Mutations in an antibody Fv designed against a bacterial HTH luxR-type domain-containing protein

Target sequence: MKVTTVCVLTRDEILRDLIKTVLGQYKSIRIVDRLDPGPIDVVISEDPLFSPTEVEVLRQLVRLGCVERVADTLCRSPRTIHRVLANIREKLGVANTLQAVLWAIRMGVVRV

Starting Fv: VH: EVQLVQSGAEVKEPGSSVKVSCKASGGFDIRERVSWVRQAPGQGLEWMGVIVRPFGTENYAQKFQGRVTITADESTTTVYMELSSLRSDDTALYYCARASRRGVDDDDYRAVFDPWGQGTLVTVSS VL: AIRMTQSPSSLSASVGDRVTITCRASQSIDDRLNWYQQKPGKAPKVLIYGASSLQSGVPSRFSGSGSGTDFTLTISRLQPEDFATYYCQQRFSMEYSFGGGTKVEIK

Predicted starting complex, target first:
Amino acid sequence: MKVTTVCVLTRDEILRDLIKTVLGQYKSIRIVDRLDPGPIDVVISEDPLFSPTEVEVLRQLVRLGCVERVADTLCRSPRTIHRVLANIREKLGVANTLQAVLWAIRMGVVRV
Amino acid sequence: EVQLVQSGAEVKEPGSSVKVSCKASGGFDIRERVSWVRQAPGQGLEWMGVIVRPFGTENYAQKFQGRVTITADESTTTVYMELSSLRSDDTALYYCARASRRGVDDDDYRAVFDPWGQGTLVTVSS
Amino acid sequence: AIRMTQSPSSLSASVGDRVTITCRASQSIDDRLNWYQQKPGKAPKVLIYGASSLQSGVPSRFSGSGSGTDFTLTISRLQPEDFATYYCQQRFSMEYSFGGGTKVEIK
Repeated sequence: MKVTTVCVLTRDEILRDLIKTVLGQYKSIRIVDRLDPGPIDVVISEDPLFSPTEVEVLRQLVRLGCVERVADTLCRSPRTIHRVLANIREKLGVANTLQAVLWAIRMGVVRV
Repeated sequence: EVQLVQSGAEVKEPGSSVKVSCKASGGFDIRERVSWVRQAPGQGLEWMGVIVRPFGTENYAQKFQGRVTITADESTTTVYMELSSLRSDDTALYYCARASRRGVDDDDYRAVFDPWGQGTLVTVSS
Repeated sequence: AIRMTQSPSSLSASVGDRVTITCRASQSIDDRLNWYQQKPGKAPKVLIYGASSLQSGVPSRFSGSGSGTDFTLTISRLQPEDFATYYCQQRFSMEYSFGGGTKVEIK
């Protein structure tokens, strides 16, 4: 029997309680309110946790290993890539890009 | 309208620990991140650390690494900062502050401290 | 940690004066710098984010500029309510840091 893990991260408290109430009726669904320790099957929020650009930069960085190659591949300046990585680090609250990449791999955002 | 309410002032002995609470009133945004910032009397602002609840991450200023622990109680929306091995130069007003997030686009993302708690005065007697 | 050097540490100016406060980072932080105003007995209040973007509700006499290592906060026509201490804060690394502050005194 497969249990689907759903993380509910909506900002609206009333909406969040409604979603938990509706989904809580199903024994095949487990509701959590944080992503750690992962993995999470479904995330419900008003907006994505990461932009498509942020996800793609992480994926290419794991594959290519350096910002210059990522920038070339995505047709962006290296400065633009560094800014995206800085946003990711700040969102995650991590000290450096290696920690961001390790988090992304652990949580299934990027496959190795 | 969200307000951050902190626990009351404390007087502590050198070598002891203090644990300050910070609670959000009203509704909450679970993408919020909570930082602790202190201000010694007549001095500037000093960032201590952050907790990012949805991702399960913490980051501390090097100066406080090993002495500070920031935790969150998921059920009560309360964040705690604990500072151990207190000494006289830890006497300060301790603030909690939340970082606001705007939009999904990485160019529109900003991390400003807003709102701030009222501050908790911790006095370490000599 | 990234050191933020703010100058001057204090200044006195008259109502209507143009006031300039500078902030220098020990390394490039791109435009990831915020400015805060703190009045006595109050928590800080954000004025500028991203080096030059004005926070909603902040008067247009406040402006910010700079990128890389050198940043400036300008008050074009100083008002009596602008008596406060101003802090820059870098958000480039997760070990955030503040400048030492600039106290603006009104004559």

The site on this luxR-type protein combined a nonpolar patch (Leu9, Leu35, Leu49, Phe50, Leu92, Trp103) with a polar helical face (Arg79, Arg83, Asn87, Glu90, Lys91) and the loop from Gly93 to Ala95. Binder residues carry H: for the heavy chain or L: for the light, numbered sequentially along each; target residues have no prefix. All structures and outcomes were computed, and none came from a binding experiment. Each candidate was made from the running best, initially the starting Fv, and compared with it.

Candidate 1 changed H:glycine 27 to arginine and L:arginine 32 to proline. The glycine had no stable contact, whereas L:Arg32 touched Ala86, hydrogen-bonded to Asn87 and formed a salt bridge with Glu90. The candidate ranked lower. No reliable pose emerged, possibly because proline cannot supply those polar bonds.

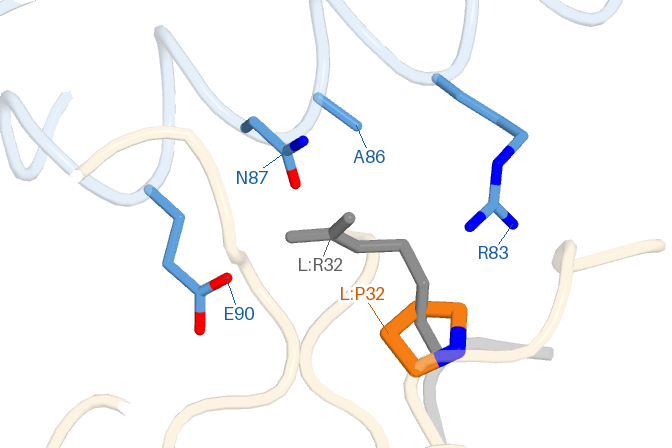
L:arginine 32 to proline, overlaid on the earlier pose near Asn87 and Glu90, with the old side chain gray, the new orange and target residues blue. Each close-up shows one of several predicted models, with close polar atoms joined by dashes; a bond that most other predictions lack is treated as absent in the text.

Candidate 2 changed L:tyrosine 96 to methionine in CDR-L3, where the tyrosine lay against Glu90 and hydrogen-bonded to it. It was inferior by the score. Its placement was uncertain, suggesting that a flexible thioether could not replace the ring and its hydroxyl.

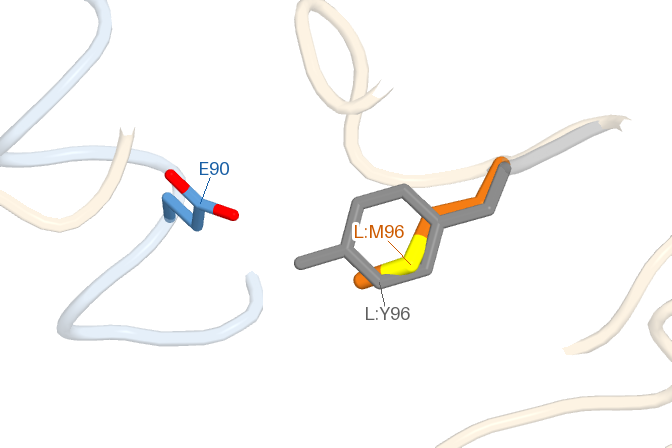
L:tyrosine 96 to methionine, overlaid on the earlier pose beside Glu90.

Candidate 3 combined H:isoleucine 30 to valine with H:asparagine 59 to lysine. The isoleucine rested on Leu9, and the asparagine grazed the Gly93 loop. This pair ranked lower and gave no dependable complex. Either reduced nonpolar contact or the added charge could have been responsible.

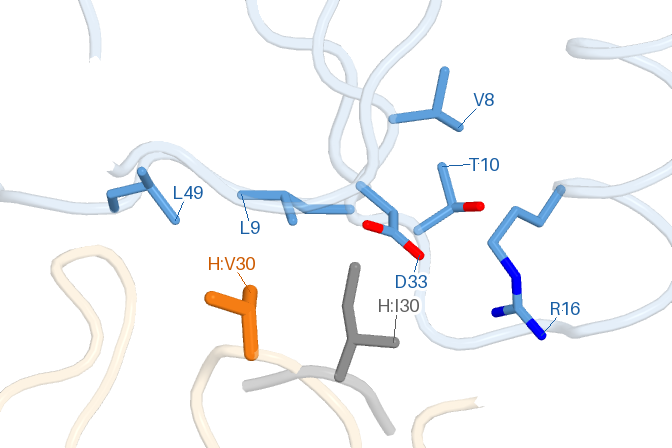
H:isoleucine 30 to valine, overlaid on the earlier pose near Leu9 and Leu49.

Candidate 4 changed H:proline 54 to asparagine and H:threonine 57 to valine in CDR-H2. The proline contacted Leu9 and shared a backbone hydrogen bond with Leu35, while the threonine bonded to the Leu92 backbone. The result was inferior by the score, with an unresolved pose. A polar amide may have been ill suited to the leucines.

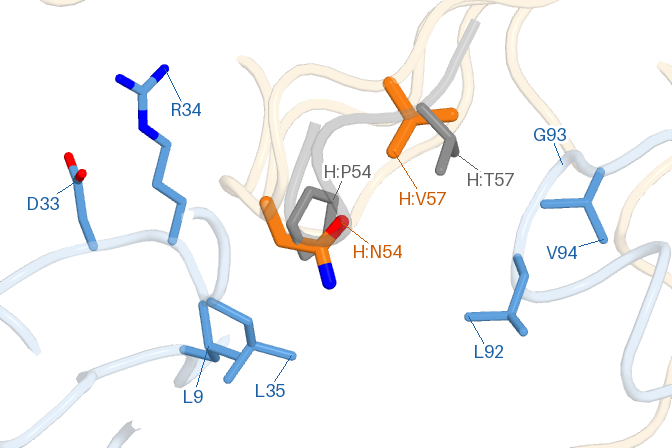
H:proline 54 to asparagine and H:threonine 57 to valine, overlaid on the earlier pose near Leu9, Leu35 and Leu92.

Candidate 5 changed H:proline 54 to phenylalanine, beside Leu9 and Leu35, and L:phenylalanine 92 to leucine, at a marginal contact with Arg89. It ranked higher and became the running best. H:Phe54 lay against Leu9, Leu35 and Leu49, while L:Leu92 remained peripheral. H:Ile30 gained contact with Arg34, and H:Asp29 lost its salt bridge to Arg11. Fuller coverage of the leucines was a plausible reason, although neither mutation was tested alone.

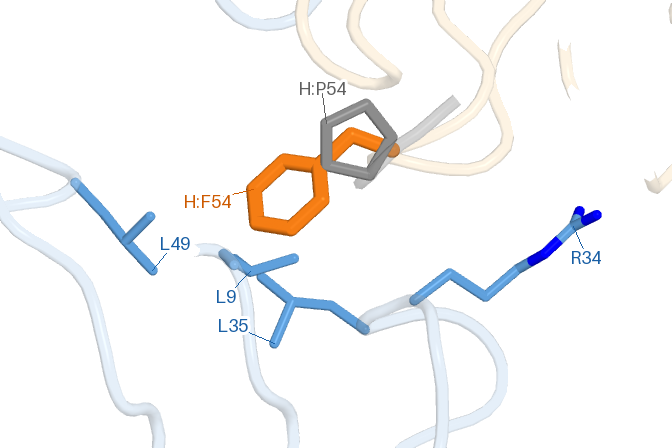
H:proline 54 to phenylalanine among Leu9, Arg34, Leu35 and Leu49.

Candidate 6 paired H:threonine 57 to lysine with L:aspartate 30 to tyrosine. The threonine contacted Leu92 and Val94, and the aspartate formed salt bridges with Arg79 and Arg83. It ranked far lower and could not be placed reliably. Lost charge pairing, a long cation beside Val94, or both were likely causes.

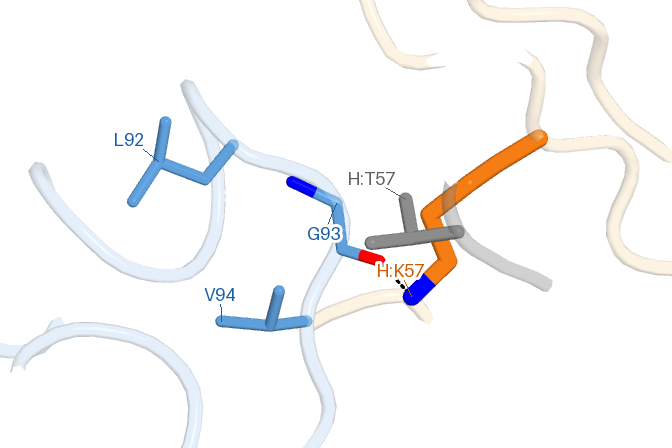
H:threonine 57 to lysine beside Leu92, Gly93 and Val94.

Candidate 7 changed H:arginine 33 to threonine and L:tyrosine 96 to phenylalanine. The arginine only brushed Glu90 and Lys91, while the tyrosine hydrogen-bonded to Glu90. By the score it was far inferior, and its pose was uncertain. Removal of the tyrosine hydroxyl may have contributed, but could not be separated from the heavy-chain mutation.

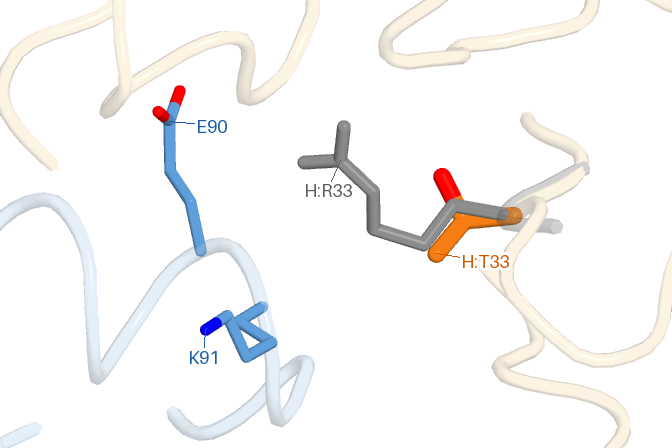
H:arginine 33 to threonine, overlaid on the earlier pose near Glu90 and Lys91.

Candidate 8 changed H:phenylalanine 28 to isoleucine and H:arginine 33 to glutamine in CDR-H1. The phenylalanine had no persistent contact, and the arginine skimmed Glu90 and Lys91. It ranked higher, and both mutations were carried forward. H:Gln33 hydrogen-bonded to the Glu90 backbone and H:Asn59 to the Gly93 backbone, although L:Tyr96 lost its bond to Glu90. A neutral donor may have suited the neighborhood of Lys91 better than a cation. H:Ile28 gained no contact but could have acted indirectly.

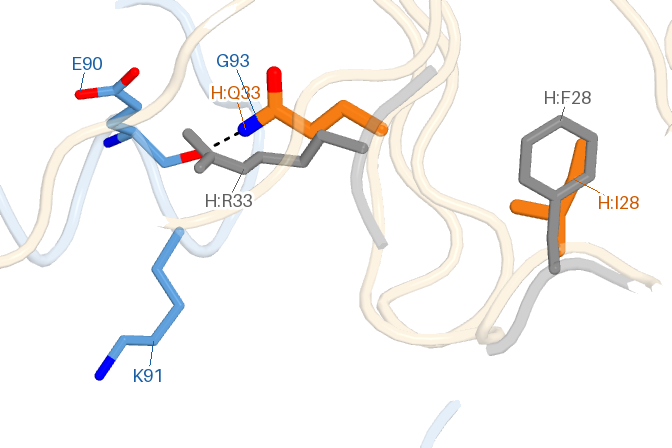
H:arginine 33 to glutamine and H:phenylalanine 28 to isoleucine, with Glu90, Lys91 and Gly93.

Candidate 9 changed L:arginine 32 to tyrosine and L:arginine 91 to asparagine. Both arginines formed salt bridges with Glu90, and L:Arg32 also engaged Arg83, Ala86 and Asn87. The candidate ranked far lower. The Fv adopted a different pose, with L:Tyr32 bonded to Arg76 and L:Asn91 just reaching it. The arginine pair had probably helped orient the light chain on the helix.

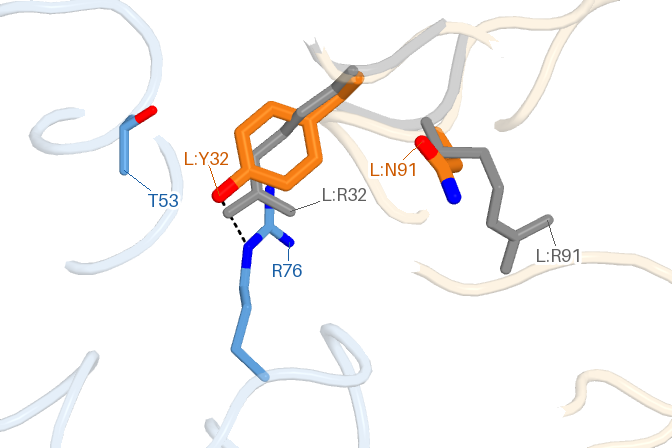
L:arginine 32 to tyrosine and L:arginine 91 to asparagine near Thr53 and Arg76, with the old binder overlaid on the new pose.

Candidate 10 changed H:phenylalanine 54 to tyrosine and H:phenylalanine 55 to histidine. The first ring contacted Cys7, Leu9, Arg34, Leu35 and Leu49; the second met Leu35, Lys91, Leu92 and Trp103. It proved far inferior by the score, with no trustworthy pose. Both replacements kept a ring but added polar atoms, which were probably costly to bury in this patch.

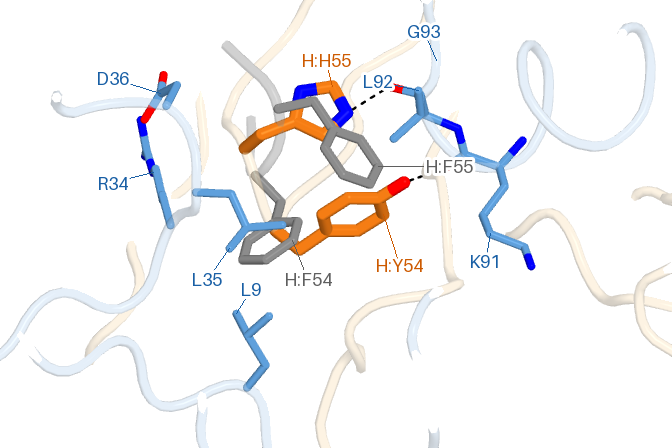
H:phenylalanine 54 to tyrosine and H:phenylalanine 55 to histidine near Leu9, Leu35 and Leu92.

Candidate 11 changed H:threonine 57 to isoleucine, replacing a hydrogen-bond partner of the Leu92 backbone. It ranked about level with the running best and was not retained. H:Ile57 rested against Leu92, Gly93 and Val94, so nonpolar contact may have offset the lost bond. This tolerance suggested that H:Asn54 had been the greater liability in candidate 4.

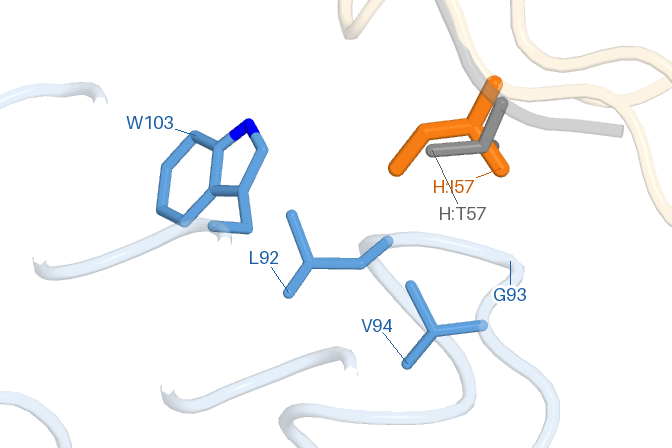
H:threonine 57 to isoleucine beside Leu92, Gly93, Val94 and Trp103.

Candidate 12 combined H:arginine 53 to proline with H:tyrosine 109 to phenylalanine. The arginine sat near the like-charged Arg34, and the CDR-H3 tyrosine covered Asn87, Glu90 and Lys91. Superior by the score, it became the running best. H:Pro53 only grazed Arg34, H:Phe109 stayed on Asn87 and Glu90, and H:Arg31 gained a bond to the Val8 backbone. Relief of charge repulsion was a plausible contributor, though the individual effects remained unknown.

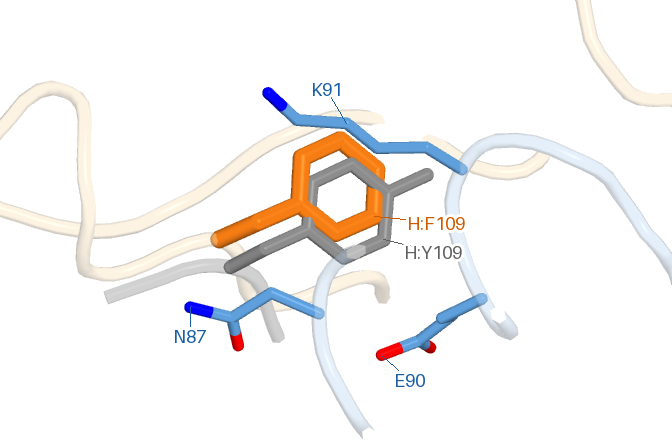
H:tyrosine 109 to phenylalanine beside Asn87, Glu90 and Lys91.

Candidate 13 changed H:phenylalanine 55 to asparagine and L:serine 93 to glycine. The ring sat among Leu35, Phe50, Lys91, Leu92 and Trp103, while the serine made no lasting contact. It ranked far lower. H:Asn55 bonded to the Leu92 backbone but kept packing only with Trp103, and H:Glu74 lost its salt bridge to Arg34. The new bond apparently could not replace a buried ring, although glycine might also have loosened CDR-L3.

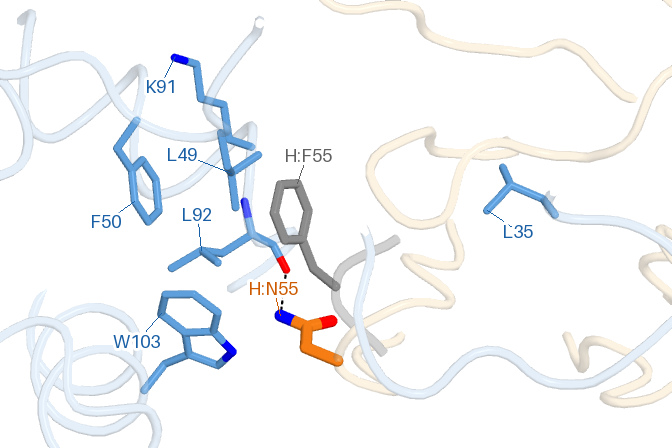
H:phenylalanine 55 to asparagine among Leu35, Phe50, Leu92 and Trp103.

Candidate 14 changed H:aspartate 29 to glutamine and H:asparagine 59 to threonine. The aspartate lightly touched Arg16, and the asparagine bonded to the Gly93 backbone. This combination was far inferior by the score. H:Thr59 kept that bond and H:Gln29 remained marginal, so their contacts did not explain the drop. Elsewhere, the salt bridge from H:Glu74 to Arg34 disappeared; removing a negative charge near several target arginines may have mattered.

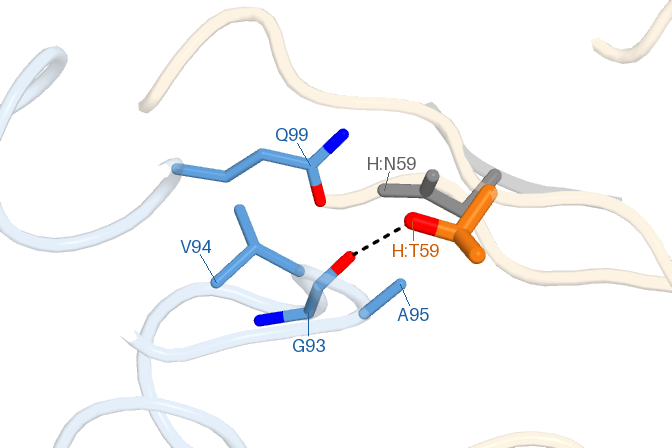
H:asparagine 59 to threonine near Gly93, Val94, Ala95 and Gln99.

Candidate 15 changed H:glycine 103 to proline at a CDR-H3 position without a stable target contact. It ranked higher and was kept. The proline also stayed clear of the target, but H:Asp108 gained a hydrogen bond to Asn87, H:Gln33 added one to Glu90, and H:Arg101 settled against Lys91. Proline restricts backbone motion and may have held the loop in a favorable shape.

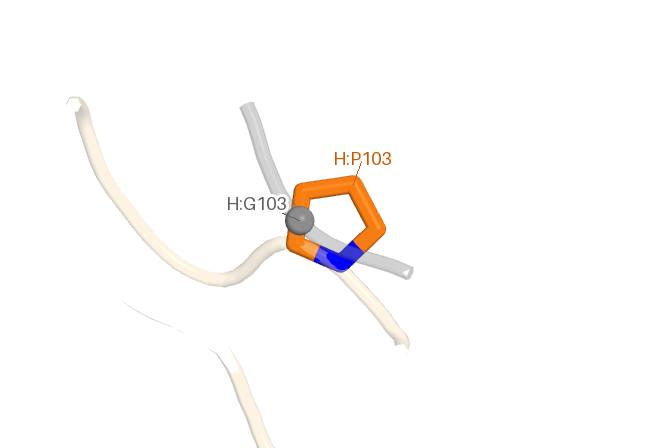
H:glycine 103 to proline, with no target residue near enough to be drawn.

Candidate 15 was the overall best and ranked far higher than the starting Fv, with an interface predicted at moderate confidence. It carried H:Ile28, H:Gln33, H:Pro53, H:Phe54, H:Pro103, H:Phe109 and L:Leu92.

Final Fv: VH: EVQLVQSGAEVKEPGSSVKVSCKASGGIDIREQVSWVRQAPGQGLEWMGVIVPFFGTENYAQKFQGRVTITADESTTTVYMELSSLRSDDTALYYCARASRRPVDDDDFRAVFDPWGQGTLVTVSS VL: AIRMTQSPSSLSASVGDRVTITCRASQSIDDRLNWYQQKPGKAPKVLIYGASSLQSGVPSRFSGSGSGTDFTLTISRLQPEDFATYYCQQRLSMEYSFGGGTKVEIK

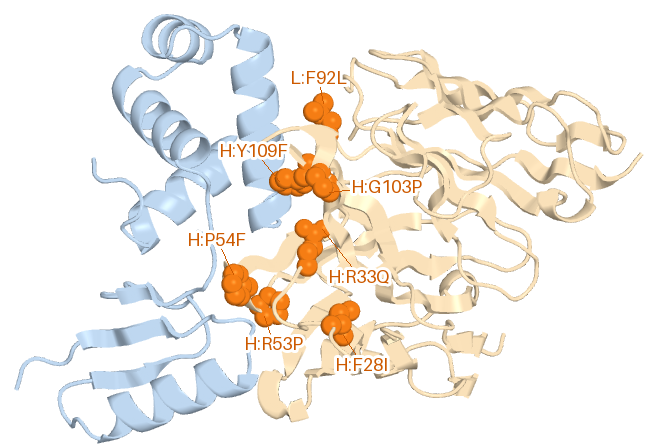
The final complex, with the target pale blue, the binder pale orange and side chains that differ from the start as orange spheres.

Against this target, the predictions favored nonpolar rings, H:Phe54 and H:Phe55, over the leucine-rich patch and Trp103. On the helical face they favored complementary charges and hydrogen-bond donors: L:Asp30 and L:Asp31 toward the target arginines, L:Arg32 at Asn87, and L:Arg91, L:Tyr96 and H:Gln33 around Glu90, with H:Phe109 alongside. They also favored proline at H:103 and, less certainly, at H:53, while H:57 accepted threonine or isoleucine. They disfavored polar side chains at H:54 and H:55, loss of the light chain's charged contacts, and replacement of L:Tyr96 or H:Asn59, although most of these preferences were inferred from paired mutations.